Mutations in an antibody Fv modelled against a Mesorhizobium lipocalin-like protein

An arginine on a loop, close to a glutamate on a neighbouring strand, was the most distinctive residue of this site on the lipocalin-like domain-containing protein from Mesorhizobium. The same loop carried a proline, and the adjoining strands offered many small or nonpolar residues. All structures and changes in binding described here came from computational prediction, and none was measured at the bench.

Target sequence: MPPGEDVPAKYVAFSGIWGGQLDGMYDGKLAVLTITRGGNVTATYAWGDVADNKPGVADGEGKIFGNTLKLRRLPNGADVSAVIQADGTLAVTYGLADRTYTGTFTKQ

Starting Fv: VH: EVQLVQSGAEVKKPGASVKVSCKASGYIFLYHIMHWVRQAPGQGLEWIGGISALLDVTIYRRKFQGRVTMTADTSTSTVYMELSSLRSEDTAVYYCARQNLYDFGYWGQGTLVTVSS VL: DVQVTQSPSSLSASVGDRVTITCRSSQSLDSPGGEILLSWYLHKPGKAPQLLIYEASNRASGVPDRFSGSGSGTDFTLTISSLQPEDFATYYCMQLDGAPFTFGQGTKVEIK

In silico complex, binder last:
């Protein structure tokens, strides 16, 4: 899904569909659908089981700050952020309740 | 123009299953979660769940977990909702609704499902 | 679960009346980004629901300007400034802050 015209190359690196595992065990998927010149993002995030949280999916917005994409709090209560890495992966942090889960997502 | 066109009315007996379709057009099908909402006679609107065709994953309201299955066929831009083990209280009009960012901006015409013995 | 409660459950009004419907959430629907996750819908028998107001106060495309929304946090209001014959319907608020997404119980507006 190409971003719009005039989007900085540093933001374009976030576009696409990403997948991986949080703490090596909990599946996650992130689709970055649109990116604006100002770093505003529309995205879909899908989560697998994490503790007692059932699998689910949500659409929502996010914003890019430097090398970090931060999603709006998901309707399951989770806070998701992703840092673009030099090797083209995302370092994802998933915060739910008082726990933090991390993982590397790769472009699919 | 965005359009959501649902399958026709169904009459079912208790214990059966029903599968309702919602064919989408006028937008990029994969970019939006499709939701299902129902209204039983004399009742309000009740969210059932939703599906991301892009990621092939679902979210269900807990009371329907285990009885509902939502699927998508990207080649026809169609989502389906199947509700099993039907009871009389499942009699309702079932709507598909496309999520905009934070609202349900577009709705199908509704499908009446009647469950009676 | 996030609960949303509407008041009143029903009302009767004359053409030209100002009508106010309230929606109260069990938790704040504000977001860190400033969006307010409440929307209002109109529903007539035999028709699909219709989005009226998104993010508490923005009119959807094609919605007449007699409809307005206001509020933030937990308290929200839909106002019809001058009721028209075509406005008899049931009105619903809905929250998308937390799953399960929930609608208010509805407010039936009847024209005298």
């Amino acid at each position: 899904m190409p971003p719009g015209e005039d989007v900085p190359a540093k933001y374009v690196a976030f576009s696409g569909i990403w997948g991986g595992q949080l703490d090596g065990m909990y599946d996650g998927k992130l689709a970055v659908l649109t990116i604006t010149r100002g770093g505003n993002v529309t995205a879909t995030y899908a989560w697998g089981d994490v503790a007692d949280n059932k699998p689910g999916v949500a659409d929502g917005e996010g914003k890019i700050f430097g090398n970090t994409l931060k999603l709006r709090r998901l309707p399951n209560g989770a806070d998701v952020s992703a840092v673009i890495q030099a090797d083209g992966t995302l370092a994802v942090t998933y915060g739910l309740a008082d726990r933090t889960y991390t993982g590397t997502f790769t472009k699919q | 123009e965005v359009q959501l066109v649902q399958s026709g009315a169904e009459v079912k007996k208790p214990g059966a299953s029903v599968k309702v379709s919602c064919k989408a057009s006028g937008y990029i099908f994969l970019y939006h979660i499709m939701h299902w909402v129902r209204q039983a006679p004399g009742q309000g609107l009740e969210w059932i769940g939703g599906i991301s065709a892009l990621l092939d994953v679902t979210i269900y309201r807990r009371k329907f977990q285990g009885r509902v299955t939502m699927t998508a066929d990207t080649s026809t831009s169609t989502v389906y909702m199947e509700l099993s083990s039907l009871r009389s209280e499942d009699t309702a009009v079932y709507y598909c609704a496309r999520q905009n960012l934070y609202d349900f901006g577009y709705w199908g015409q509704g499908t009446l499902v009647t469950v009676s013995s | 679960d996030v609960q949303v409660t509407q008041s009143p459950s029903s009302l009767s009004a004359s053409v030209g009346d100002r009508v106010t419907i309230t929606c109260r959430s069990s938790q704040s629907l504000d977001s860190p980004g400033g969006e307010i996750l409440l929307s209002w819908y109109l529903h007539k028998p035999g028709k699909a629901p219709q989005l009226l107001i998104y993010e508490a106060s923005n009119r959807a495309s094609g919605v007449p300007d007699r409809f307005s929304g206001s509020g933030s946090g937990t308290d929200f209001t839909l106002t019809i400034s001058s009721l028209q014959p075509e406005d008899f319907a049931t009105y619903y608020c809905m929250q998308l802050d937390g799953a399960p997404f929930t609608f208010g119980q509805g407010t039936k507006v009847e024209i005298k």

Numbering is sequential along each chain, and antibody residues are marked VH or VL. In the starting model, VH CDR-H2 lay across the target's strands, VH Y31 touched target M1, and CDR-H3 covered target G60 and E61. On the loop side, VL CDR-L1 met the target arginine, R72, while CDR-L3 met the proline, P75. Each candidate added one mutation to the parent, the best design up to that point, and was compared with it.

(1) VH V57M, in CDR-H2, had a positive predicted effect. The valine had rested against target A46 and V57. Methionine kept both contacts and reached target P55, while nearby VH L55 picked up target Y45. A nonpolar side chain somewhat larger than valine may fit this patch better, although no single new contact could be credited. The candidate became the parent.

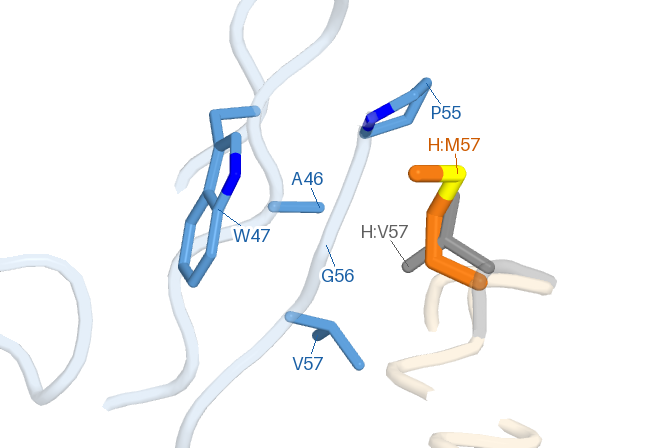
VH V57M beside target A46, P55 and V57, with the old side chain in gray, the new one in orange and the target residues in blue. Each close-up shows one of several predicted models, with close polar atoms joined by dashes; the text counts only contacts that most of the models share.

(2) For VL E35P, in CDR-L1, the predicted effect was positive. The glutamate had formed a salt bridge with target R72 in the starting model, but in the parent it merely lay near the like charge of target E61. Proline sat against R72 and hydrogen-bonded to it through the backbone. Relief of charge repulsion probably helped, and the ring may also have steadied the loop. The mutation was kept.

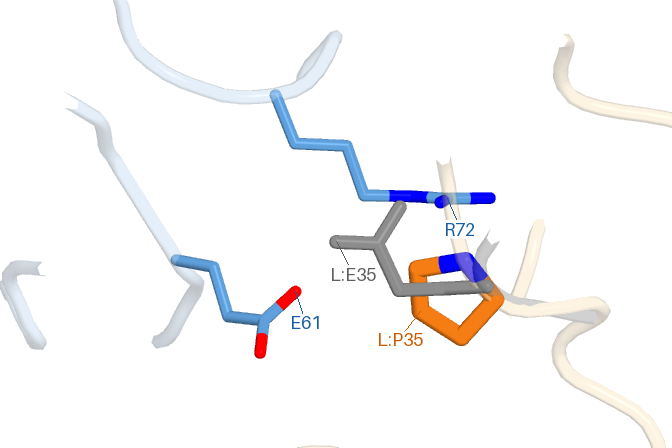
VL E35P with target E61 and R72.

(3) VL F101W, in CDR-L3, gave a negative predicted effect. Both aromatic side chains lay against target P75, so the contacts did not explain the difference. Aromatic rings often pair well with proline, but the larger indole may have been harder to accommodate. Phenylalanine stayed.

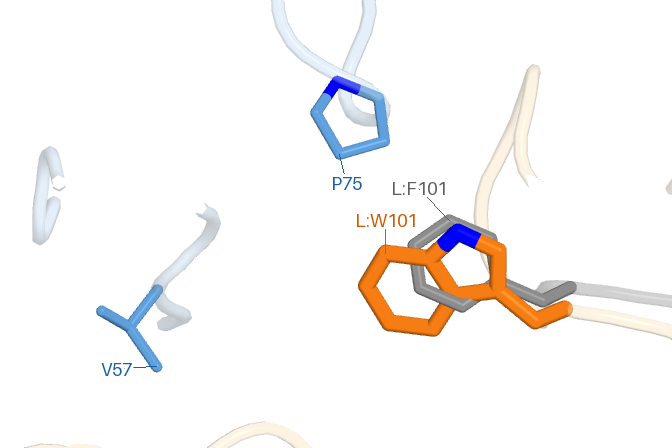
VL F101W with target V57 and P75.

(4) The predicted effect of VH Y31R, in CDR-H1, was strongly negative. Tyrosine had leaned on target M1, whereas the arginine variant could not be placed reliably on the target, leaving its contacts unknown. A flexible, charged side chain was presumably a poor substitute for an aromatic ring beside methionine. The candidate was set aside.

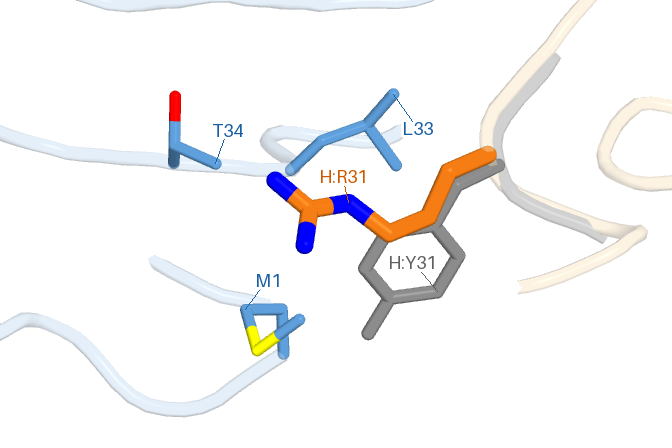
VH Y31R laid onto the parent's pose, near target M1, L33 and T34.

(5) VL P100I, in CDR-L3, produced a positive predicted effect. Neither residue made a consistent contact with the target, and the differences appeared in VH instead. VH Y31 gained a hydrogen bond to the backbone of target L33 and a contact with T34. VH L101 formed a backbone hydrogen bond to target D59, while VH I33 lost its own bond to D59 and its packing against target A58 and D59. Replacing the proline may have relaxed CDR-L3 and let the whole Fv settle differently. This candidate became the parent.

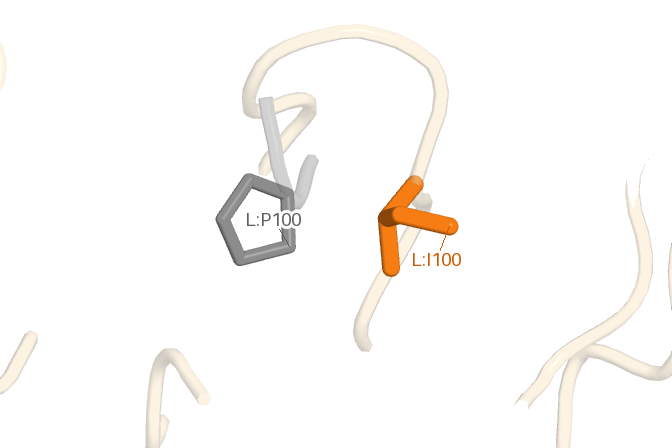
VL P100I, with no target residue near enough to be drawn.

(6) VL S31H, in CDR-L1, was neutral in its predicted effect. In this parent the serine only grazed target R73. Histidine lay against R73 and hydrogen-bonded to the backbone of target P75, and VL P32 added a backbone hydrogen bond to R73. The new polar contacts may have done little more than replace bonds to water. Serine was retained.

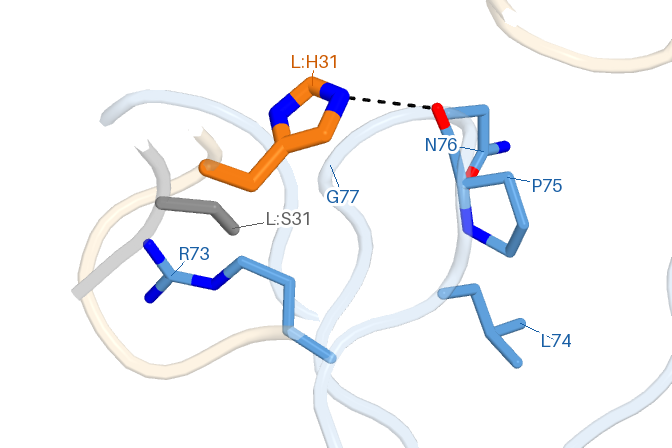
VL S31H beside the target segment from R73 to G77.

(7) With VH M57I, the prediction was essentially unchanged. Methionine now spanned target P55, G56 and V57, whereas isoleucine touched only the last of these. Methionine's long reach therefore seemed dispensable, and its advantage over valine may have come from nonpolar bulk, which isoleucine also supplied. The parent kept methionine.

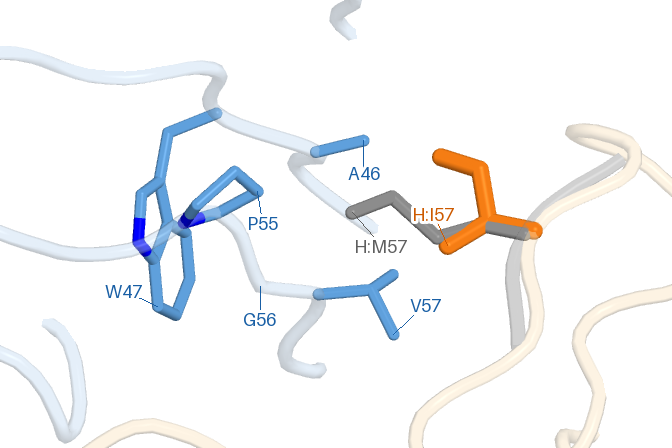
VH M57I with target A46, W47, P55, G56 and V57.

(8) VH L54I, in CDR-H2, had no appreciable predicted effect. Leucine had contacted target I17. Isoleucine kept that contact and added target M1 and A31, while VH L55 gained target A31 and Y45. The two isomers share their size and nonpolar character, which apparently mattered more here than the position of the branch. The mutation was not carried forward.

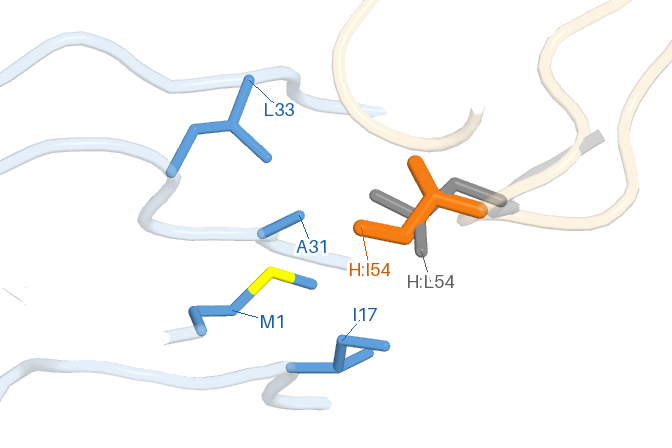
VH L54I among target M1, I17, A31 and L33.

(9) At the same position, VH L54D had a strongly negative predicted effect. Leucine had rested on target I17, but with aspartate no dependable arrangement of the complex emerged. A carboxylate among these nonpolar neighbours would have to shed water without gaining a charged partner, a likely reason for the loss. Leucine remained.

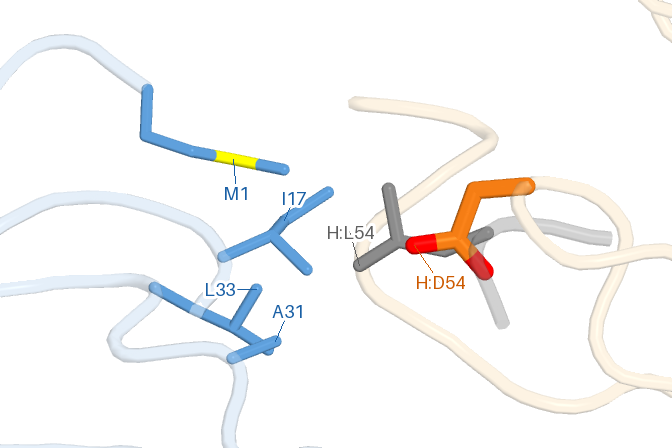
VH L54D superimposed on the parent's pose, with target M1, I17, A31 and L33.

(10) The predicted effect of VL G33D, in CDR-L1, was neutral. Glycine and aspartate alike only brushed target R72 and R73. An acid near two arginines might have been expected to form a salt bridge, but none appeared, and the parent stood.

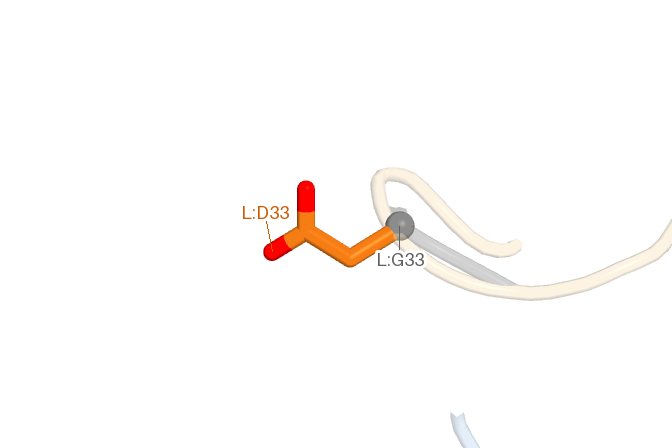
VL G33D, with no target residue within drawing distance.

(11) VL P32D, one position earlier, left the prediction about where it was. Proline had made marginal contact with target R73, and aspartate did no more. The position seemed to lie at the rim of the interface, where solvent would screen the attraction between opposite charges. Proline was kept.

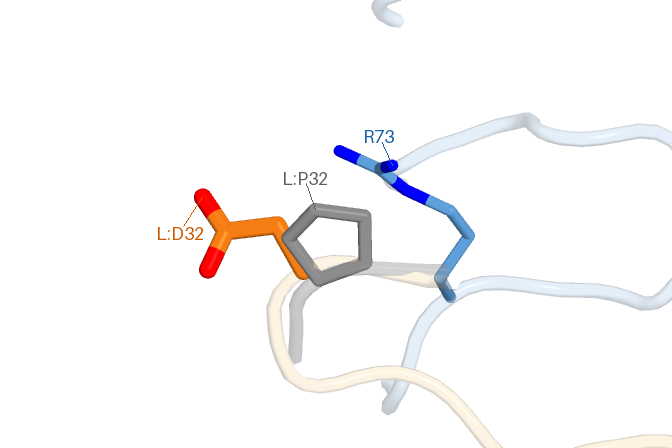
VL P32D near target R73.

(12) VL G98T, in CDR-L3, made no clear predicted difference. Both residues formed a backbone-to-backbone hydrogen bond with target P75. Threonine added contacts with target W47 and N76, but neighbouring VL A99 lost touch with target G56. Gain and loss may have cancelled around a bond that needed no particular side chain. Glycine stayed.

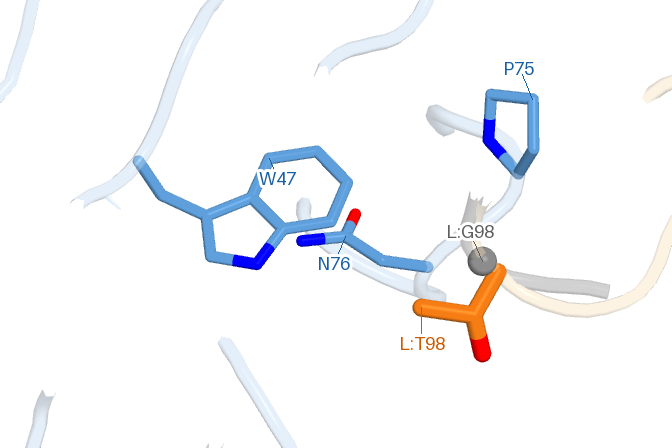
VL G98T with target W47, P75 and N76.

(13) For VL A99S, also in CDR-L3, the predicted effect was neutral. Alanine had lain against target W47 and G56, while serine lay against target G56 and V57. Its hydroxyl found no hydrogen-bond partner on the target, and either small residue appeared to fit. The parent was unchanged.

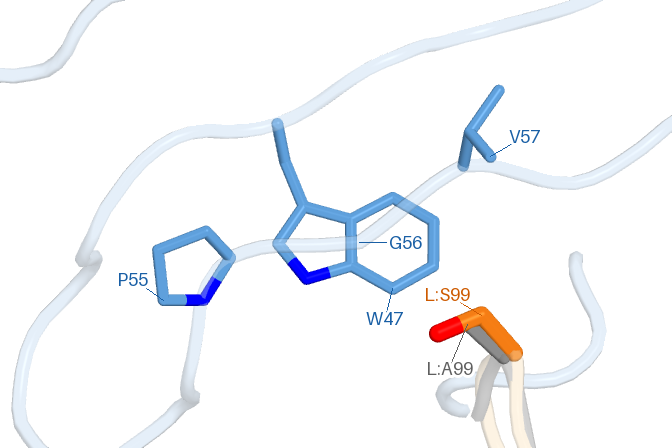
VL A99S beside target W47, P55, G56 and V57.

(14) VH L54W had a negative predicted effect. Where leucine had touched only target I17, tryptophan also reached target M1, A31 and L33. VH L55 gained a backbone hydrogen bond to target K29 and contact with A31, and VH M57 met target A46. However, VH Y31 lost its hydrogen bond to target L33 and its contact with T34. The indole may have crowded the tyrosine out of place, at a cost greater than the added packing repaid. Leucine was retained.

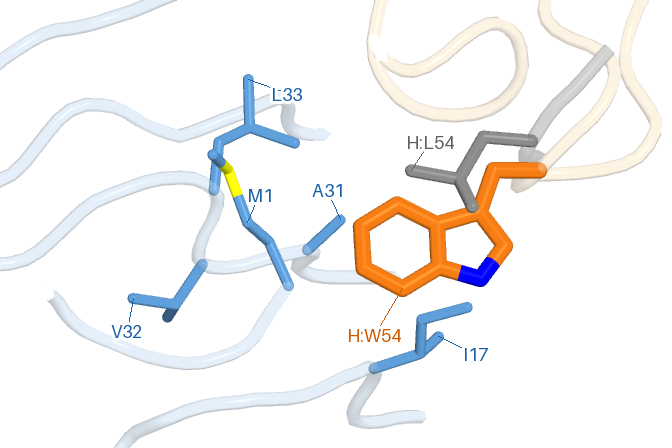
VH L54W among target M1, I17, A31, V32 and L33.

(15) With VH Y31V, the predicted effect was negative. Tyrosine had covered target M1, L33 and T34 and hydrogen-bonded to the L33 backbone. Valine kept only the packing against L33, and elsewhere VH R62 came near the like charge of target K54. Taken with the arginine result, this suggested that the position favored tyrosine's combination of ring, reach and hydroxyl. The mutation was dropped.

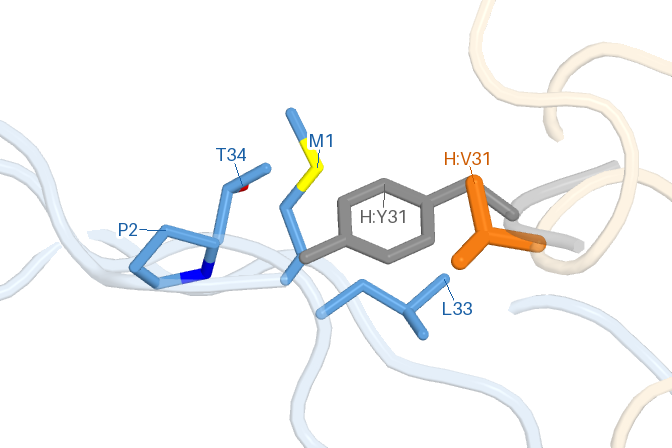
VH Y31V with target M1, P2, L33 and T34.

(16) VL S31Q was predicted to have a neutral effect. Glutamine turned the serine's glancing approach to target R73 into a fuller contact. As with histidine, reaching this flexible target side chain seemed to add little, and serine stayed.

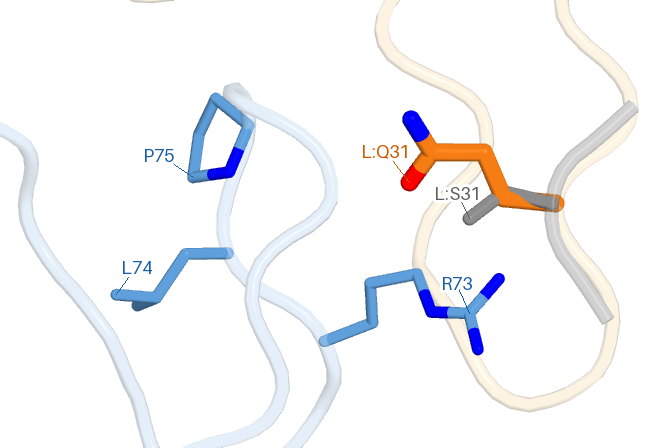
VL S31Q beside target R73, L74 and P75.

(17) VH L101H, in CDR-H3, brought a negative predicted effect. Leucine had lain over target G60 and E61, with a backbone hydrogen bond to D59. Histidine kept only the E61 contact, although VH I33 regained target A58 and D59 and VH S52 met target V57. Glycine leaves a strand's backbone exposed, and leucine probably covered that flat surface better than the polar imidazole did. The parent was retained.

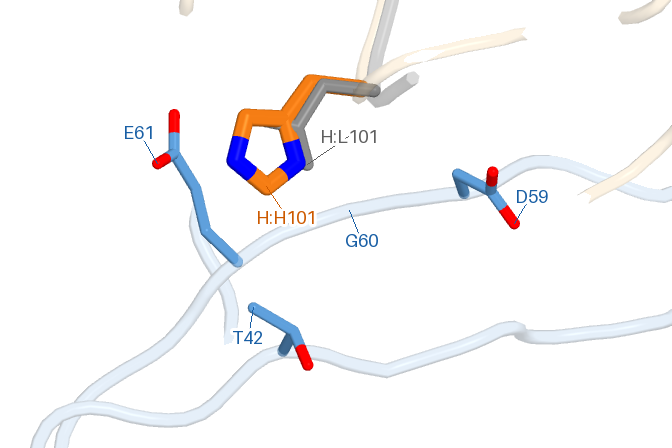
VH L101H with target T42, D59, G60 and E61.

The best design overall was candidate 5, which combined VH V57M, VL E35P and VL P100I. Its predicted binding was far better than that of the starting Fv, and its interface was modelled with confidence.

Final Fv: VH: EVQLVQSGAEVKKPGASVKVSCKASGYIFLYHIMHWVRQAPGQGLEWIGGISALLDMTIYRRKFQGRVTMTADTSTSTVYMELSSLRSEDTAVYYCARQNLYDFGYWGQGTLVTVSS VL: DVQVTQSPSSLSASVGDRVTITCRSSQSLDSPGGPILLSWYLHKPGKAPQLLIYEASNRASGVPDRFSGSGSGTDFTLTISSLQPEDFATYYCMQLDGAIFTFGQGTKVEIK

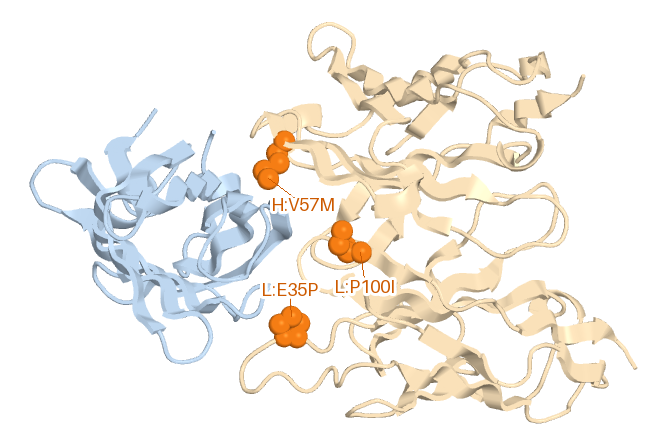
The final complex, with the target in pale blue, the Fv in pale orange and the side chains that differ from the start as orange spheres.

Across the target's strands, the predictions favored uncharged, closely fitted VH side chains. These were tyrosine at VH 31 for target M1, L33 and T34, leucine or isoleucine at VH 54 for target I17, methionine or isoleucine at VH 57 for target V57, and leucine at VH 101 over target G60 and E61. VH L55 and VH Y102 also contacted the target, the latter hydrogen-bonding to E61, but neither was varied.

At the target's loop, the predictions favored proline over glutamate at VL 35, against target R72 and near E61. VL G34 and VL G98 supplied backbone hydrogen bonds to target R72 and P75, respectively, and VL E55, which was not varied, formed a salt bridge with R72 despite lying near E61. Alanine or serine served at VL 99, and isoleucine was preferred to proline at VL 100, apparently through an indirect effect on the pose.

The changes most clearly to avoid were arginine at VH 31 and aspartate at VH 54, both of which brought charge to a largely nonpolar patch. Tryptophan at VH 54 or VL 101, valine at VH 31 and histidine at VH 101 were also disfavored. Added polar contacts or acidic groups at VL 31 to 33 were tolerated but brought no predicted gain.